Biochemist: How does a binder cover a greasy helical patch bordered by charged side chains? That is the problem at this site on a bacterial MerR family transcriptional regulator.

The target is: MKKELLVIAGTVMDESVQFSLVELCECAKATREQVVEMVEEGILDPEGASIHTWRFDTRALKRVQIAIRLQHDLGVNLPGSALVLDLLEEMETLRRQMRDF

The starting minibinder is: PDSYSKSYLKLRARILRILAENFDELSKAYKEAGGDLKEVLKKFKEIVGDQQDAIIALPLVIYKINR

Structure prediction before any mutation:
Amino acid sequence: MKKELLVIAGTVMDESVQFSLVELCECAKATREQVVEMVEEGILDPEGASIHTWRFDTRALKRVQIAIRLQHDLGVNLPGSALVLDLLEEMETLRRQMRDF
Amino acid sequence: PDSYSKSYLKLRARILRILAENFDELSKAYKEAGGDLKEVLKKFKEIVGDQQDAIIALPLVIYKINR
């Protein structure tokens, strides 16, 4: 848990890498139901008009993985996980901007 | 996602205020617990007064301490 949280800072990966719903579920070891719930709660924001055409990037993969760990290890519900993920990304972005000055 | 809901924004404001007002005390509690997650959450709940807020704050405190 603790070490995984330390690496939560959304590592930027090649943005051209995309996953279908099935591929995301396989890579994150998540069920389709879990991923659909995460989209409904705003944790994930896929491209595509419908579940059959959804495309996810590597940021989405990371967010699914972290959300599952937050739920499993700490009991953070999905609304709480959405906030945690957003704040962690915002703090990492600010940290990088401060390094550039 | 849709525009941020009122409930999300209320939670966000509350958690940010908790962190701003209590970070030193939360950080000390985390460090003193020596990796015992149950003890950390117990202390966090005592400081912030709410179990869910404590659970949400914990990963954020861990990140700030170790960045």

Structural biologist: Every structure and binding change here is computed, not measured. Mutations go into the template, meaning the best binder so far, and the residues they touch belong to the target.

Biochemist: Binder Tyr8 touches Leu83 and hydrogen-bonds to Asp86, while Val61 has no stable contact. Would p.Tyr8Arg with p.Val61Tyr give me a better binder?

Structural biologist: No, a far worse one is predicted, with no reliable placement. Losing the tyrosine's contacts may matter, but either mutation could be responsible.

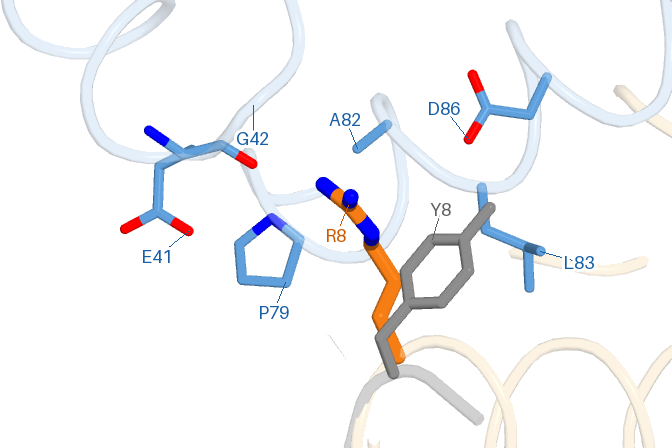
p.Tyr8Arg overlaid on the template's pose, with the old side chain gray, the new orange, and target residues, including Leu83 and Asp86, blue. Throughout, dashed lines are the polar contacts of just the one model drawn; the text goes by what most predictions agree on, which may be fewer bonds.

Biochemist: Binder Asn66 rests against Leu6. Does p.Asn66Trp strengthen or weaken the complex?

Structural biologist: It weakens the modelled complex. Tryptophan finds no lasting partner, perhaps because it is too bulky to settle there.

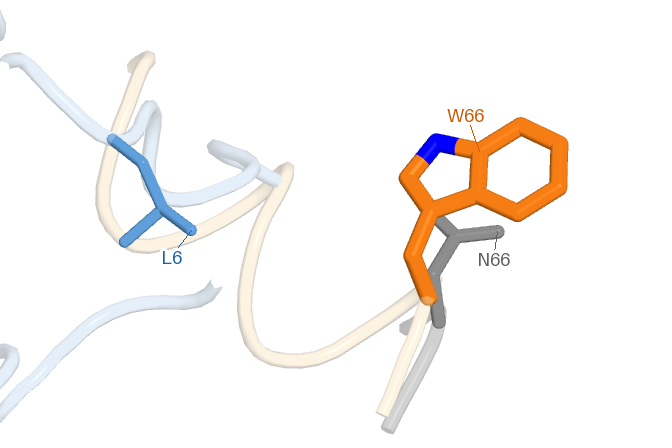
p.Asn66Trp with target Leu6.

Biochemist: Binder Leu11 contacts Leu83, and Leu58 grazes Leu74. Compared with the template, does p.Leu11Tyr plus p.Leu58Asp improve binding?

Structural biologist: No, predicted binding declines sharply, and the pose is uncertain. Crowding by tyrosine or a charge beside the greasy patch could each explain it.

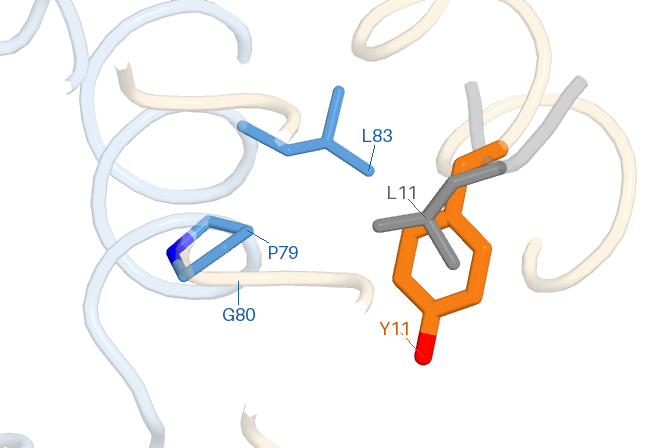
p.Leu11Tyr overlaid on the template's pose, with target Pro79, Gly80 and Leu83.

Biochemist: Leu37, in the binder's second helix, meets Leu74. I claim p.Leu37Pro binds about as well as the template. True or false?

Structural biologist: False; it is predicted to bind worse. That contact fades, as does binder Pro1's with Gly42. Proline lacks a backbone amide hydrogen and probably disturbs this helix.

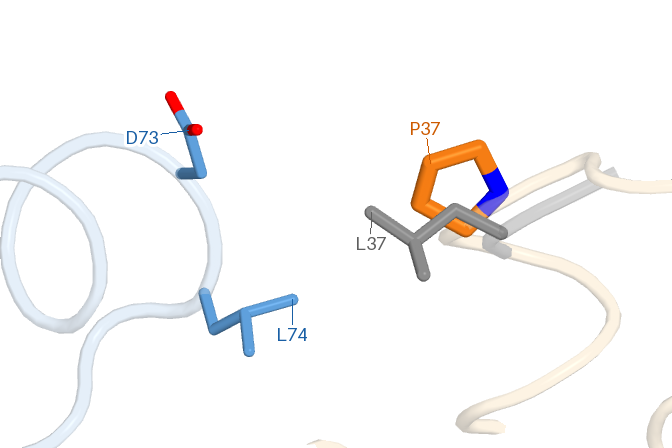
p.Leu37Pro with target Asp73 and Leu74.

Biochemist: Explain what p.Leu11Tyr with p.Pro59Ala does. Binder Leu11 touches Leu83, and Pro59, in the third helix, nestles among Leu70, Leu74 and Val84.

Structural biologist: The pair greatly impairs computed binding, leaving no dependable pose. Alanine may underfill proline's niche. Both variants containing p.Leu11Tyr fare badly, but neither isolates it.

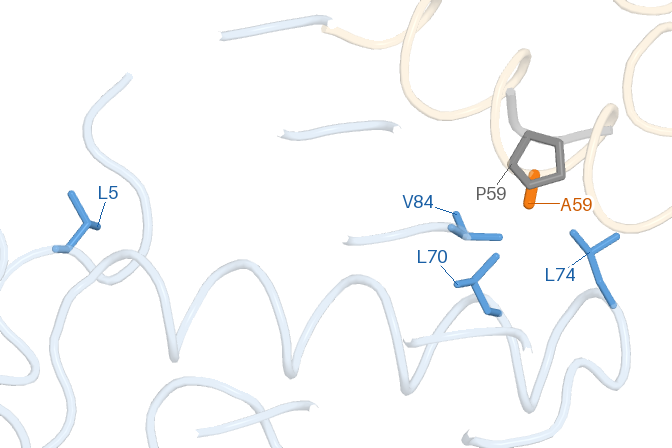
p.Pro59Ala with target Leu5, Leu70, Leu74 and Val84.

Biochemist: Binder Tyr4 brushes Asp86, while Arg12 lies against Leu83 and forms a salt bridge with Glu90. True or false: p.Tyr4Glu with p.Arg12Glu strengthens binding.

Structural biologist: False; predicted binding gets much weaker, without a clear pose. Both mutations put negative charge near target acids, so repulsion is plausible.

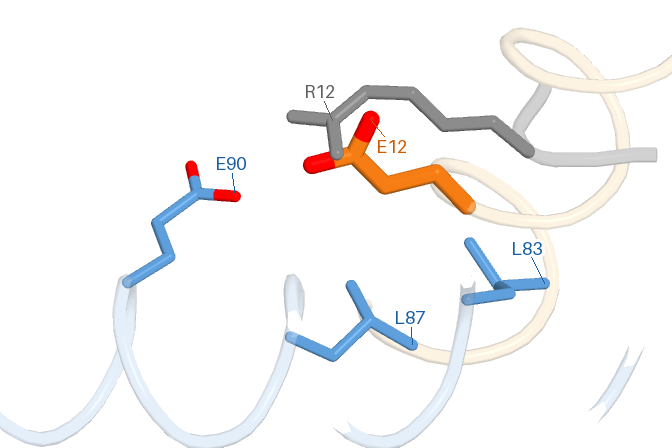
p.Arg12Glu with target Leu83, Leu87 and Glu90.

Biochemist: Ile56, in the binder's third helix, sits over Gly80. Would ordering p.Ile56Met get me a better binder?

Structural biologist: No, a worse one, by prediction. Methionine reaches Gly80, Leu83 and Val84, but binder Leu60 loses Val84 and Lys64 loses Met91. The longer side chain may nudge the helix away.

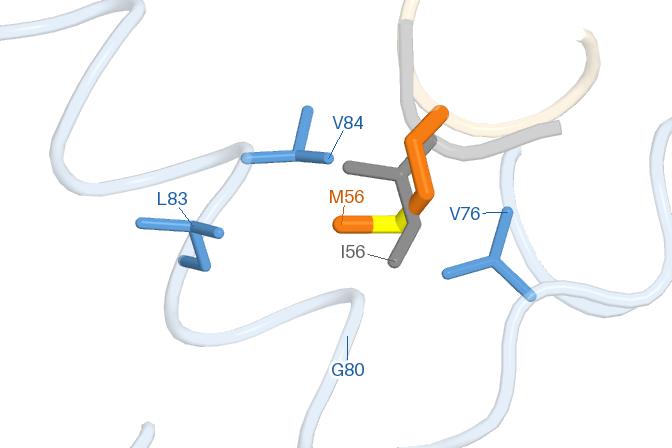
p.Ile56Met with target Val76, Gly80, Leu83 and Val84.

Biochemist: Binder Pro1 touches Gly42. Tyr63 lies against Leu88, Met91 and Glu92, hydrogen-bonding to the last. Does p.Pro1Asn with p.Tyr63Trp strengthen or weaken the complex?

Structural biologist: It weakens the predicted complex greatly. Asn1 has no steady partner; Trp63 keeps tyrosine's neighbours and adds Arg95, but lacks the hydrogen bond. That loss may contribute, though the mutations' effects are not separated.

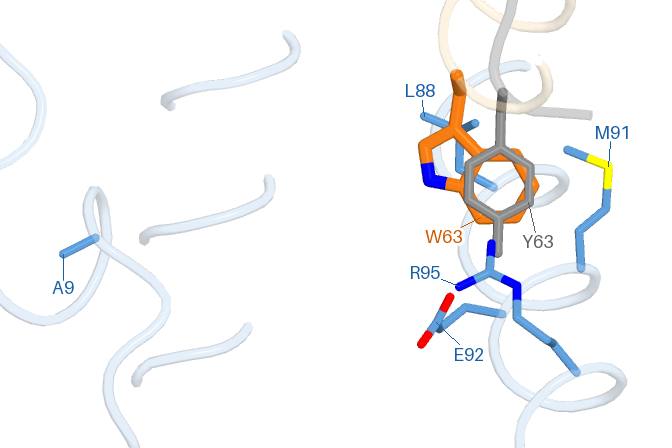
p.Tyr63Trp with target Leu88, Met91, Glu92 and Arg95.

Biochemist: Leu16, in the binder's first helix, meets Leu87. Does p.Leu16Tyr improve on the template?

Structural biologist: No, computed binding declines steeply, and no convincing pose emerges. A larger ring with a polar tip probably fits this leucine contact poorly.

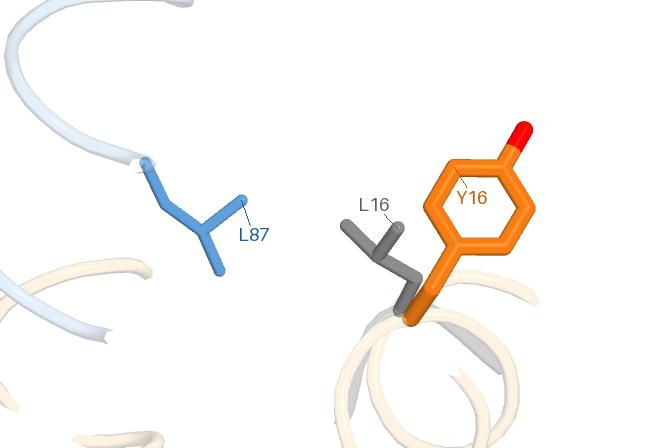
p.Leu16Tyr with target Leu87.

Biochemist: Binder Leu60 fits among Val84, Leu87 and Leu88. Suppose I say p.Leu60Phe and the template bind about equally. True or false?

Structural biologist: False; the variant is expected to bind far worse and cannot be placed reliably. Phenylalanine is still hydrophobic, so size or shape is the likely problem.

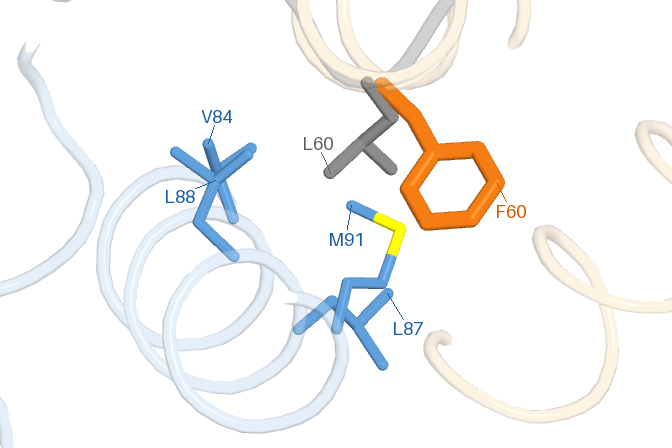
p.Leu60Phe overlaid on the template's pose, with target Val84, Leu87, Leu88 and Met91.

Biochemist: Explain what p.Arg12Phe does alone, replacing the arginine that contacts Leu83 and pairs with Glu90.

Structural biologist: It severely impairs predicted binding, leaving the pose unresolved. Neither phenylalanine nor the earlier glutamate can form that salt bridge, suggesting the positive charge matters.

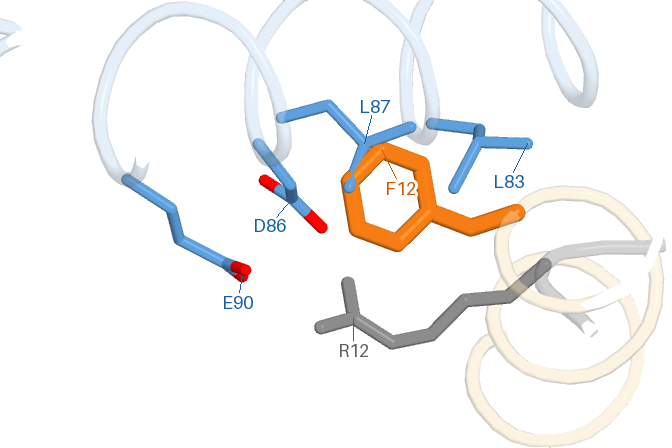
p.Arg12Phe overlaid on the template's pose, with target Leu83, Asp86, Leu87 and Glu90.

Biochemist: At the binder's ends, Asp2 has no regular partner and Arg67 touches Arg95. True or false: p.Asp2Pro with p.Arg67Asn strengthens binding.

Structural biologist: True, predicted binding improves, and this becomes the template. Pro2 makes no steady contact and Asn67 still touches Arg95, while binder Pro1 loses Gly42 and Lys64 loses Met91. Relief of repulsion between the arginines is plausible, but neither mutation can be credited alone.

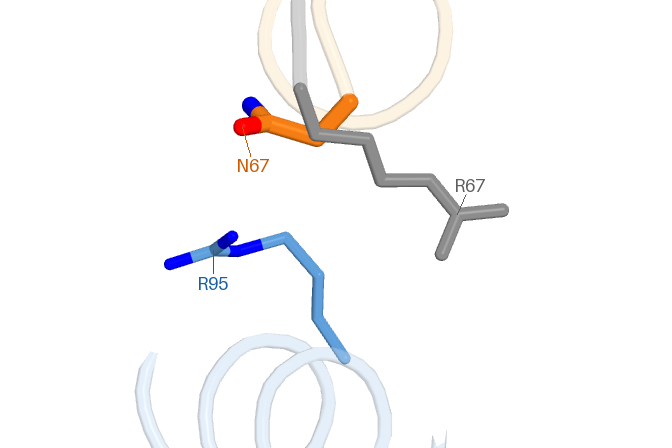
p.Arg67Asn with target Arg95.

Biochemist: Binder Tyr63, against Leu88, Met91 and Glu92, now hydrogen-bonds to both the side chain and backbone of Glu92. Would p.Tyr63Leu give me a better binder?

Structural biologist: No, a much worse one is expected. Leucine retains Leu88 and Met91 but loses Glu92, and binder Leu60 loses Met91. As with tryptophan, the missing hydroxyl may be important.

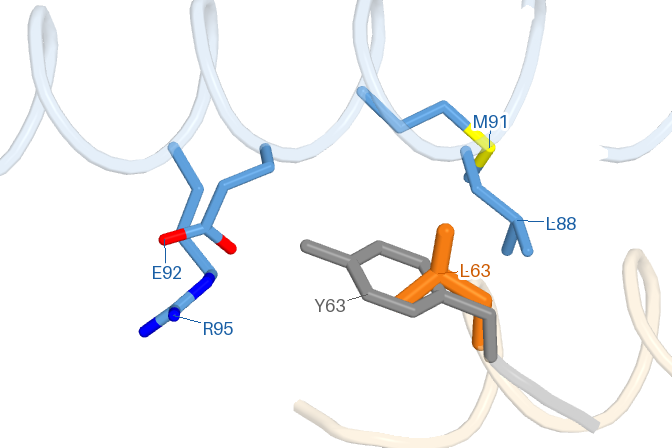
p.Tyr63Leu with target Leu88, Met91, Glu92 and Arg95.

Biochemist: Ile55, in the binder's third helix, contacts Leu74 and Val76. Does p.Ile55Ala strengthen or weaken the complex?

Structural biologist: It strengthens the modelled complex and joins the template. Alanine keeps only Leu74, and binder Tyr8 loses a contact with Ala82. However, binder Gln52 now lies against Asn77 and hydrogen-bonds to the backbones of Gly75 and Asn77. The smaller side chain probably lets the helix approach this target loop.

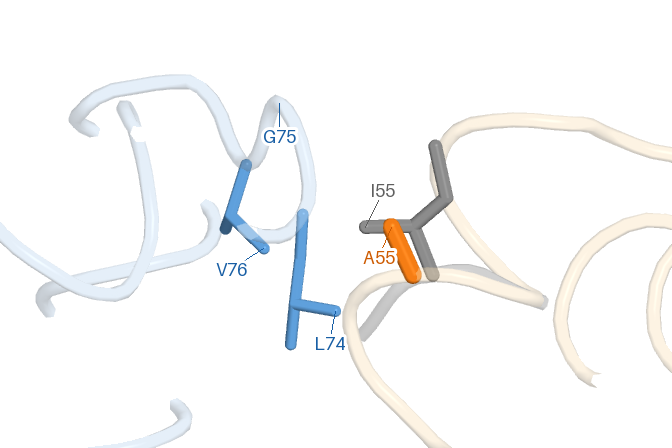
p.Ile55Ala with target Leu74, Gly75 and Val76.

Biochemist: In this template, Pro2 touches Glu41 and Gly42, and Asn67 touches Arg95. Does p.Pro2Arg with p.Asn67Glu improve binding?

Structural biologist: No, predicted binding is on a par, so the template stays. Arg2 forms a salt bridge with Asp86 but approaches target Arg63, while Glu67 keeps the Arg95 contact. Attraction and repulsion may offset each other.

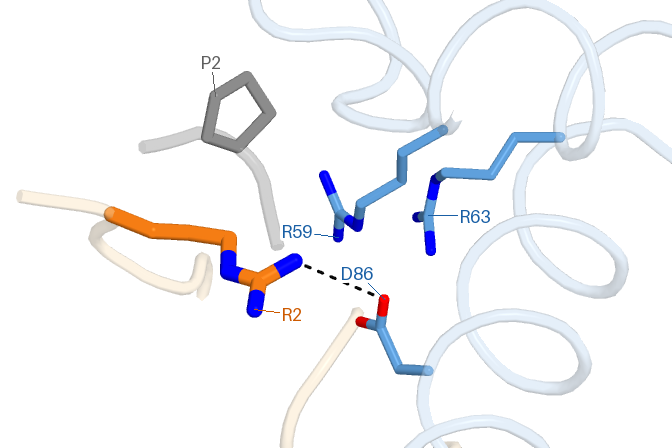
p.Pro2Arg, with the template overlaid on the variant's pose, beside target Arg59, Arg63 and Asp86.

Biochemist: Binder Tyr8 still touches Leu83 and bonds to Asp86, and Ile56 now covers Gly80 and Val84. My claim is that p.Tyr8Lys with p.Ile56Phe matches the template. True or false?

Structural biologist: False; computed binding is far worse. Lys8 keeps Leu83 without the hydrogen bond, and Phe56 adds Val76. Binder Tyr4 bonds to Asp86, Arg12 gains Leu87 and Leu37 gains Asp73, but Pro2 loses Glu41 and Gly42, and Ile15 loses Leu83. The interface seems to shift, and either mutation could cause that.

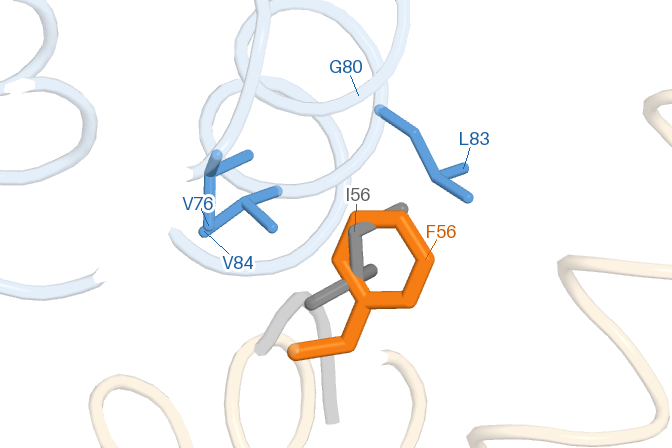
p.Ile56Phe with target Val76, Gly80, Leu83 and Val84.

Biochemist: Which design ranks best overall?

Structural biologist: The one carrying p.Asp2Pro, p.Ile55Ala and p.Arg67Asn. It is predicted to bind far better than the start, with a confidently modelled interface.

Its sequence is: PPSYSKSYLKLRARILRILAENFDELSKAYKEAGGDLKEVLKKFKEIVGDQQDAAIALPLVIYKINN

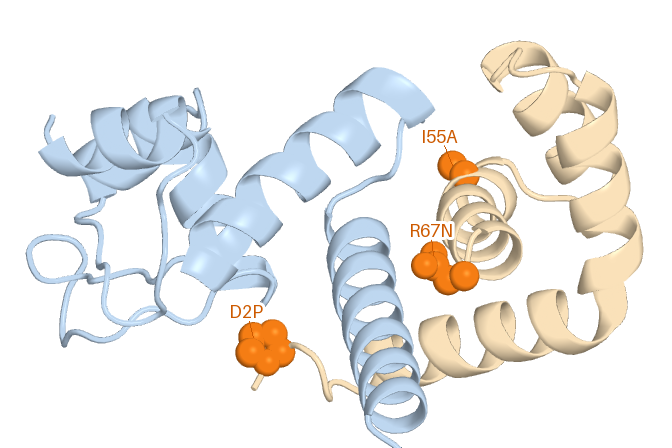
The final complex, with the target pale blue, the binder pale orange and side chains differing from the start as orange spheres.

Biochemist: So what does this target want from a binder?

Structural biologist: The predictions favor a closely fitted aliphatic core, with binder Leu11, Ile15 and Leu16 along target Leu83 and Leu87, and binder Leu37, Ile56, Pro59 and Leu60 over the patch around Leu74 and Val84. At the rim, they favor binder Tyr8, Arg12 and Tyr63 bonding to target Asp86, Glu90 and Glu92 respectively. A small residue at binder position 55 appears to help Gln52 reach the target loop, and the ends score better without the original Asp2 and Arg67 combination.

They argue against aromatics at binder positions 16 and 60, longer or bulkier side chains at 56, tryptophan at 66, proline at 37, and removing the partners of those target acids.